# A minibinder on the strands of a YD repeat

## The starting interface

We begin with a 65-residue minibinder lying across the strands of its target, a Lactobacillales sequence with two copies of the YD repeat.

Here is the target: MKNDADNFVSEEVITQEGKTVVQKYEYDSLGQVTQMTVCDKNKKKELASYAYSYDLAGNKLTSTETINGKEQTTGFTYDDNNRLLSMKNDDQTIKYEYDKNGNRVKQSGTDEVLDYIYDTGNRLQ

And here is the starting design: GKKIYIGKLRFPEITEKQAEKLYKVLKDYFPNYEIRAEPSGSASEKSEKLGEYDVVFILRYEKEE

The binder's first strand makes backbone hydrogen bonds to target Q23, Y25 and Y52. Its first helix covers target L47, Y50 and I67, and its second reaches the loops around target N59 and L84. Every structure and outcome here is computed, and none is measured.

Each trial mutates the best design so far, which we call the template. Residues belong to the binder unless I assign them to the target.

## The first strand and the helices

Trial 1 is E13->Y + P31->Y, which, per the model, probably leaves recognition of the target intact. On the first strand, tyrosine trades a salt bridge to target K60 and a hydrogen bond to target Y54 for packing against target V33. Loop position 31 only grazes the target either way.

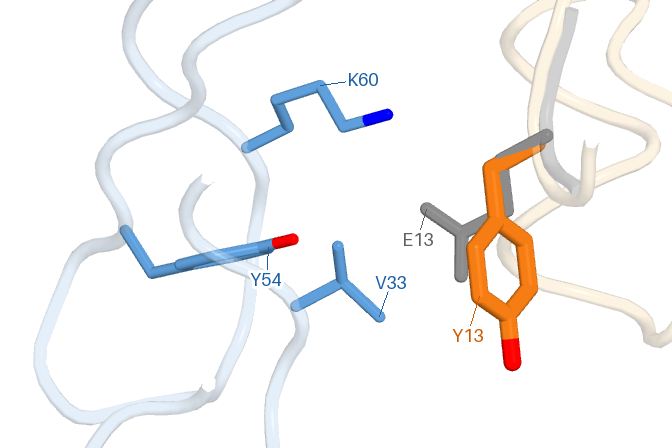
E13->Y near target V33, Y54 and K60, with the old side chain gray, the new one orange and target residues blue. Throughout, dashed lines are the polar contacts of just the one model drawn; the discussion ignores those that don't recur across predictions.

In trial 2, R10->H + I14->M + E52->Q leaves the predicted hold about as it was. The pose shifts, but H10 keeps the backbone bonds, M14 settles against target Y50, and Q52 replaces a salt bridge to target K60 with a hydrogen bond. Ties leave the template unchanged.

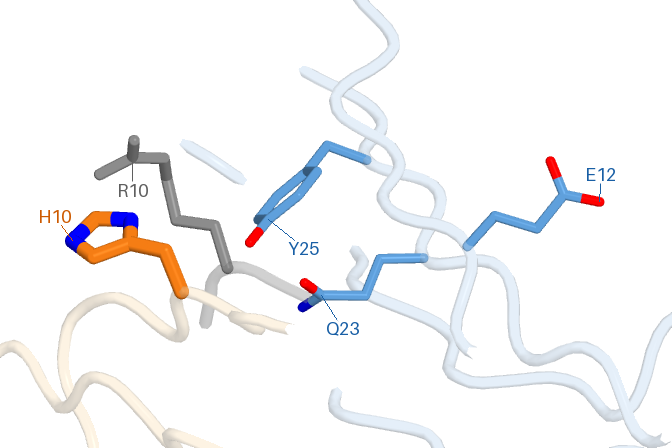
R10->H beside target E12, Q23 and Y25.

The short version for trial 3, N32->E + K49->Q: likely better binding. Loop position 32 makes no lasting contact. On the second helix, Q49 gives up target N59, which K46 takes over, but keeps a bond to the backbone of target N82 and adds bonds to target L84 and R104. Glutamine, both donor and acceptor, may suit these loops, though neither mutation is tested alone. Both enter the template.

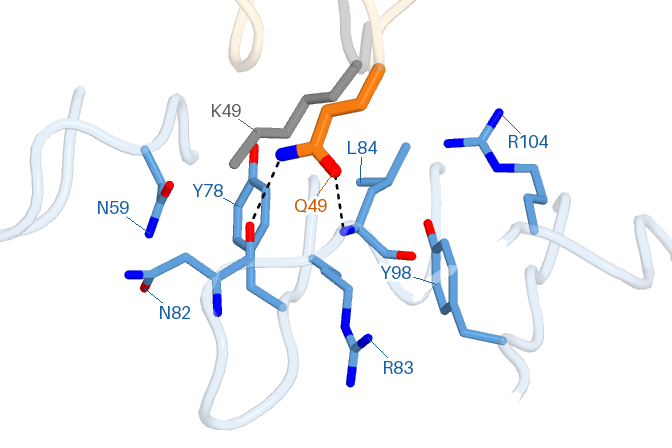
K49->Q among target N59, N82, R83, L84 and R104.

If trial 4's F11->Y + L22->F + Y29->W is tested, it is expected to come out behind the template. Y11 loses target Y50, F22 adds target V38 and A48, and W29 leaves target V21. E13 also loses two hydrogen bonds, so the added bulk may disturb the strand. We keep the template.

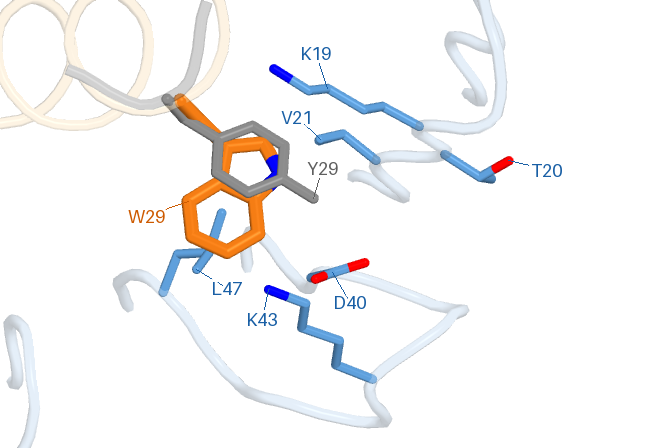
Y29->W with target K19, V21, D40, K43 and L47.

Carrying G7->Y + E13->D in trial 5, the binder is predicted to attach with about equal firmness. Y7 reaches target I14, where glycine offers no side chain, while the shorter D13 loses glutamate's bonds. A gain may be cancelling a loss, and neither mutation is kept.

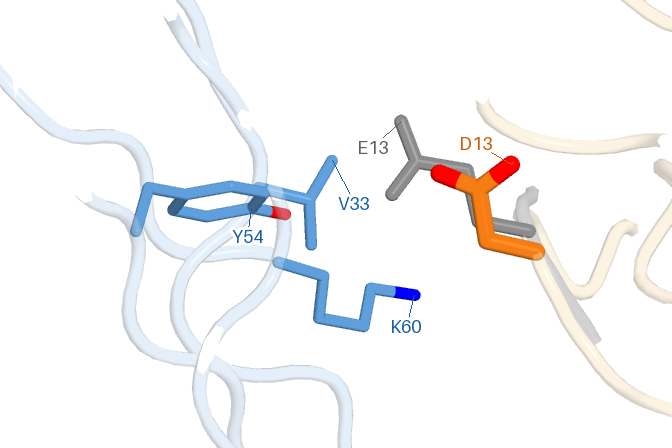
E13->D near target V33, Y54 and K60.

Per the model, trial 6's E13->I + Q49->R + L59->F probably impairs recognition. I13 cannot make glutamate's side-chain bonds, R49 regains target N59 but loses target R83, L84 and R104, and F59 finds no stable partner. Either set of losses could matter, and the template stands.

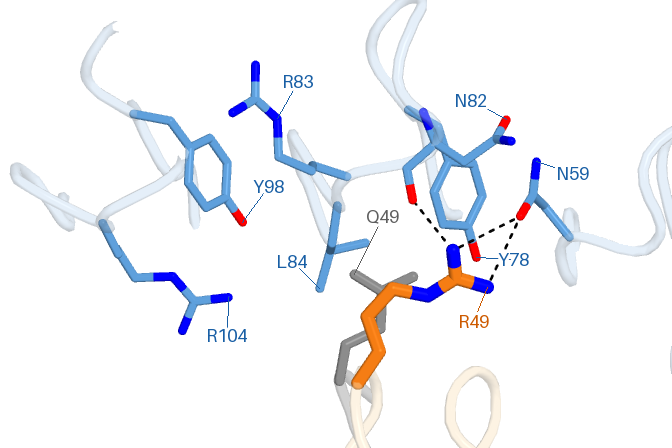
Q49->R among target N59, Y78, N82, L84 and R104.

In trial 7, G7->Y + K21->R leaves the modelled hold tighter. Y7 rests against target V13 and I14. On the first helix, R21 keeps lysine's salt bridge to target E65 and also lies against that residue, as arginine's broad tip allows. Unlike in trial 5, the tyrosine comes with E13 intact, but we cannot divide the credit. Both mutations go forward.

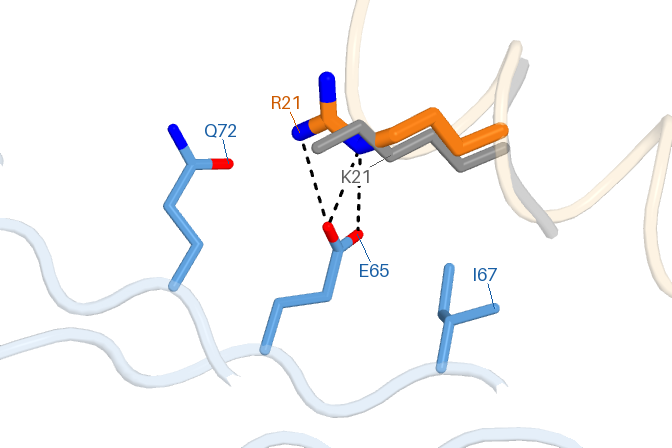
K21->R beside target E65, I67 and Q72.

## The loops and their neighbors

The short version for trial 8, R10->K + F30->L: likely no change in predicted binding. Position 10 bonds through its backbone, which lysine preserves. L30 loses target K19 but still covers the hydrophobic target I14 and V21, apparently enough. The template stays.

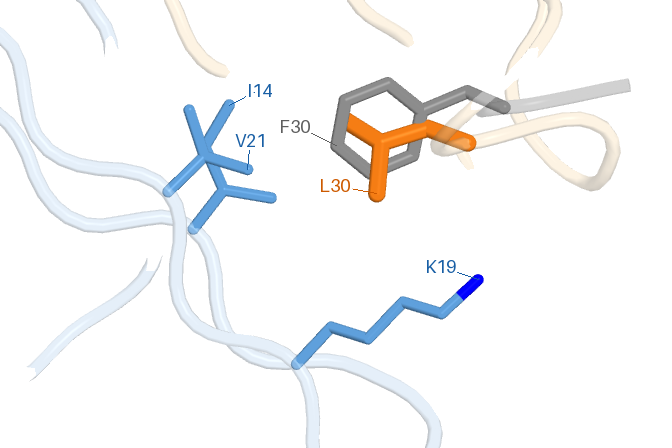
F30->L against target I14, K19 and V21.

If trial 9's E13->M + R21->L + E52->V is tested, the model says it should fall far behind the template. Hydrophobic side chains replace the salt-bridge partners of target K60 and E65. That lost pairing is a plausible cause, but the variant cannot be placed reliably, so we have no new contacts to inspect.

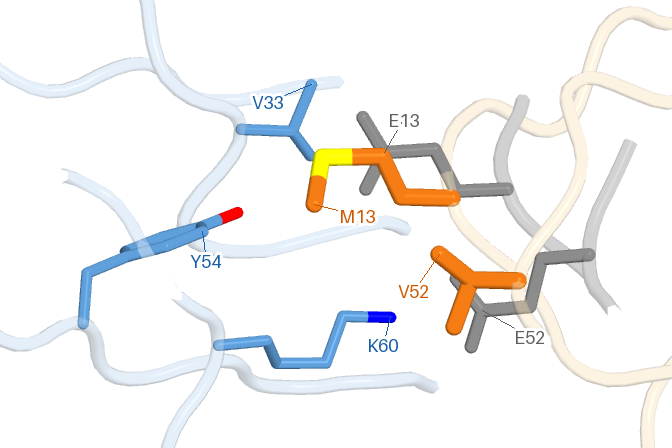
E13->M + E52->V with target V33, Y54 and K60.

Carrying L22->Q + F30->L in trial 10, the binder is expected to attach about as firmly as before. Q22 stays against target Y50 and adds a hydrogen bond to it, although I14 loses its contact there. L30 behaves as in trial 8. We keep neither.

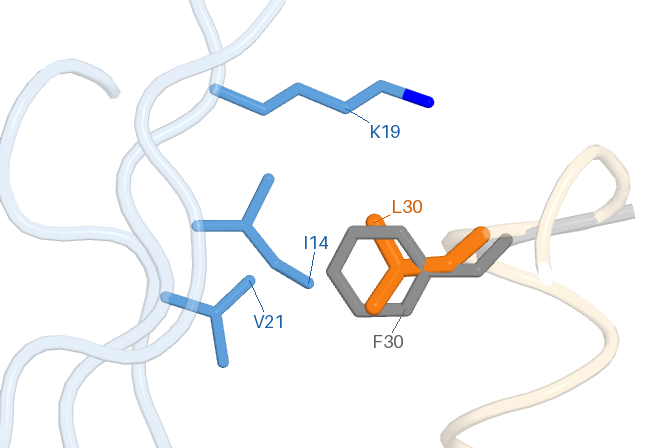
F30->L beside target I14, K19 and V21.

Per the model, trial 11's P12->F + Y29->I + Y33->F probably enhances recognition. F12 keeps proline's contacts with target Y25 and M36, adds target K2 and V33, and makes a backbone bond to target Y52. A large ring and a less constrained backbone plausibly suit this stretch of strand. I29 sheds several of tyrosine's contacts but retains target L47 and the backbone bond to target K19, while F33 closes onto target Q16. All three join the template.

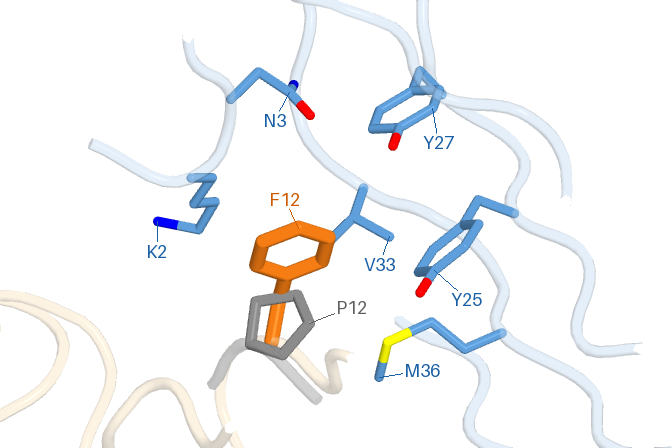
P12->F among target K2, Y25, V33 and M36.

In trial 12, E13->M + E52->A leaves the computed hold looser. M13 keeps the backbone bonds, but A52 loses contact, and the salt bridges to target K2 and K60 disappear. Earlier ties change only one of these glutamates, so target K60 may need at least one polar side chain as a partner. The pair is dropped.

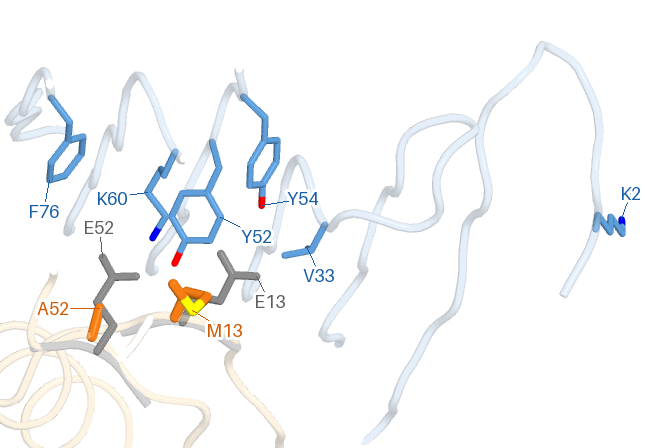
E13->M + E52->A near target K2, Y52, Y54 and K60.

## Along the strands and out to the helices

The short version for trial 13, Y7->K + I14->N + R21->K: predicted binding is much worse. In the template, Y7 touches target I14 and bonds to target T15 and Q16, binder I14 meets target Y50, and R21 pairs with target E65. Lost hydrophobic packing may be responsible, but with no dependable pose, the contacts cannot tell us.

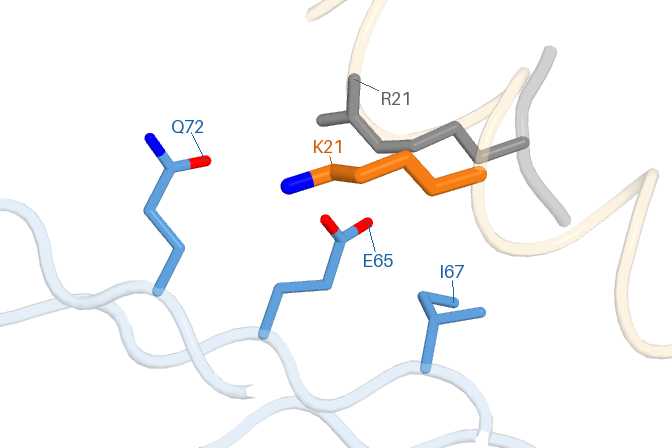
R21->K, laid onto the earlier design's pose, with target E65, I67 and Q72.

If trial 14's F11->L + F33->M is tested, it is expected to finish level with the template. L11 loses target V38 but keeps target Q23, M36 and Y50, and M33 still meets target Q16. Neither site seems to require a ring, and the template stays.

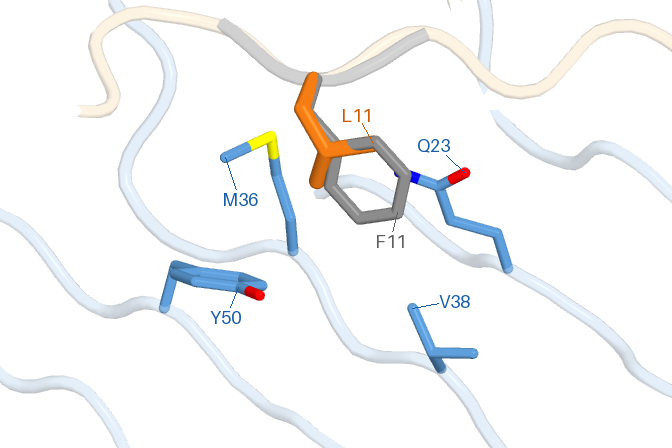
F11->L among target Q23, M36, V38 and Y50.

Carrying R10->L + E13->G in trial 15, the binder is modelled to attach with much the same firmness. Both positions keep their backbone bonds, although glycine loses everything the glutamate side chain provides. That side chain looks dispensable here, perhaps because E52 remains to pair with target K60. Again the template is unchanged.

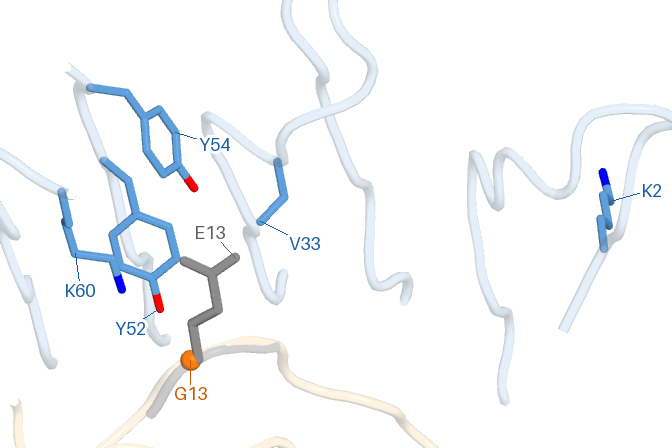
E13->G near target K2, Y52, Y54 and K60.

Per the model, trial 16's F12->L + L59->P + Y61->F probably impairs recognition severely. L12 retains only its backbone bond. On the third strand, P59 loses target I14 and F61 loses target E17. The pose shifts, and Y7's hydrogen bonds break. The missing ring could explain this, but so could proline distorting a strand.

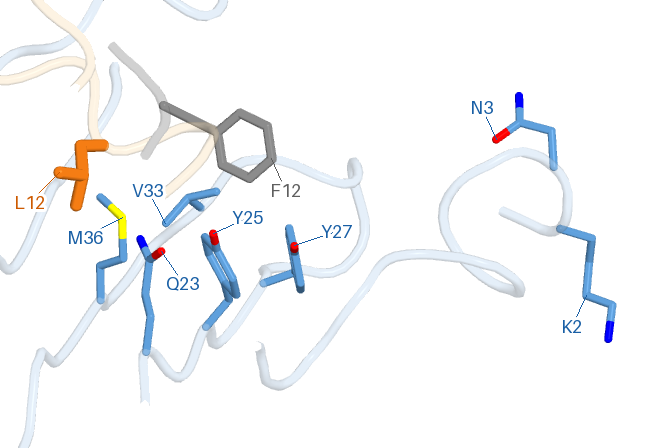
F12->L with target K2, Y25, V33 and M36.

In trial 17, Y5->N + E13->F + F30->W leaves the predicted hold looser than the template's. N5 swaps packing for a hydrogen bond at target Q16, and W30 bonds to that residue's backbone. F13 gains target V33 but forfeits the salt bridges. Since position 13 tolerates tyrosine in trial 1, the cost may lie elsewhere: Y7 loses target T15, and E32 approaches the like-charged target E17.

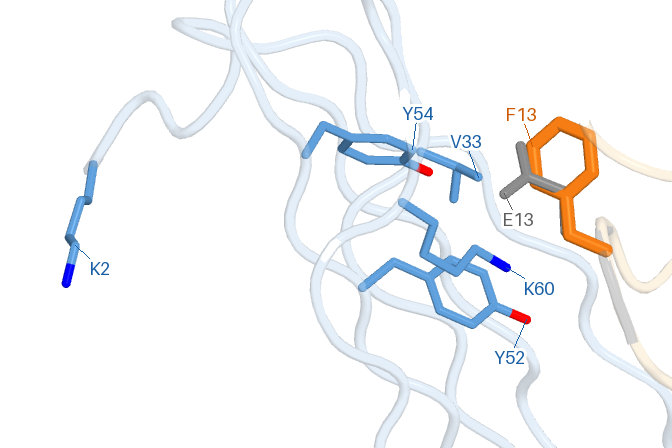
E13->F near target K2, V33, Y52 and K60.

The short version for trial 18, V25->N + L50->Q: the model expects worse binding. These helix positions gain hydrogen bonds, N25 to target L47 and N68, and Q50 to target Y78, but lose packing against target L47 and K60. Beside hydrophobic target I67, F76 and L84, the new bonds may not repay the cost of stripping water from the amides.

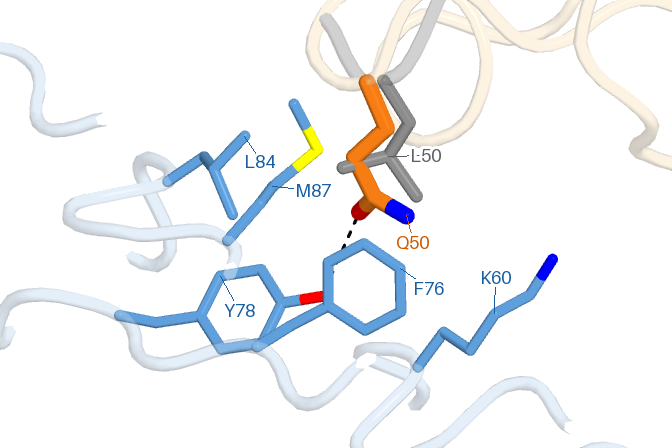
L50->Q among target K60, F76, Y78 and L84.

If trial 19's F12->P + Q49->Y is tested, it is predicted to land far behind the template. Proline retreats to target Y25 and M36 and loses the backbone bond to target Y52, while neighboring E13 also sheds contacts. Y49 lies against target R83 and L84 but lacks glutamine's bonds to the backbone of target N82 and L84. Either mutation could be responsible.

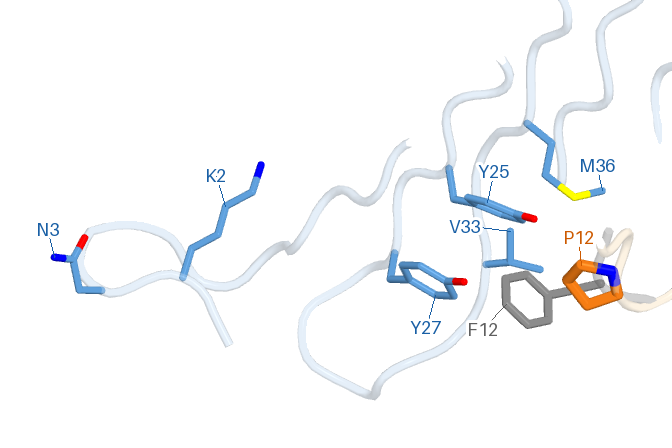
F12->P with target K2, Y25, V33 and M36.

## The whole interface

The best design is the template from trial 11, carrying G7->Y + P12->F + K21->R + Y29->I + N32->E + Y33->F + K49->Q. It is predicted to bind far better than the start, with a confidently modelled interface.

Here is its sequence: GKKIYIYKLRFFEITEKQAERLYKVLKDIFPEFEIRAEPSGSASEKSEQLGEYDVVFILRYEKEE

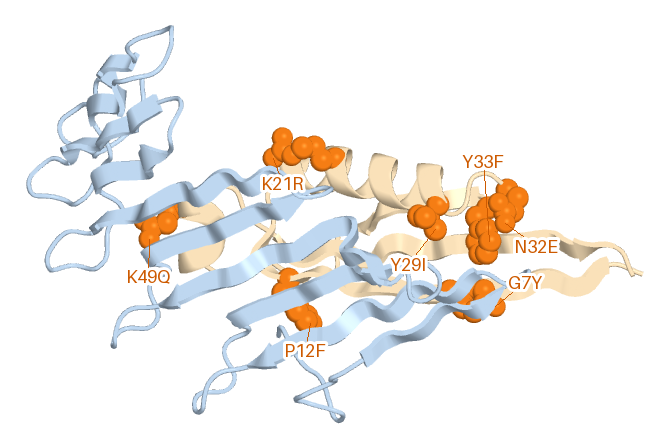
The final complex, with the target pale blue, the binder pale orange and side chains that differ from the start as orange spheres.

So what does this target want? Because the mutations come in groups, each preference is an inference. The predictions favor a first strand anchored by backbone bonds at positions 10, 12 and 13, with tyrosine at 7 against target I14 and phenylalanine at 12 over target Y25, V33 and M36. On the helices, they favor arginine at 21 for target E65, glutamine at 49 for the backbone of target N82 and L84, and hydrophobic side chains at 25 and 50.

Position 10 accepts varied side chains, 22 accepts glutamine, and 11, 30 and 33 accept hydrophobic ones without rings. Position 13 can vary too, though every tolerated replacement leaves E52 available for target K60.

The predictions disfavor removing both of those glutamates, enlarging 11, 22 and 29 together, making 7 and 14 or 25 and 50 polar together, and combinations that put proline at 12 or 59.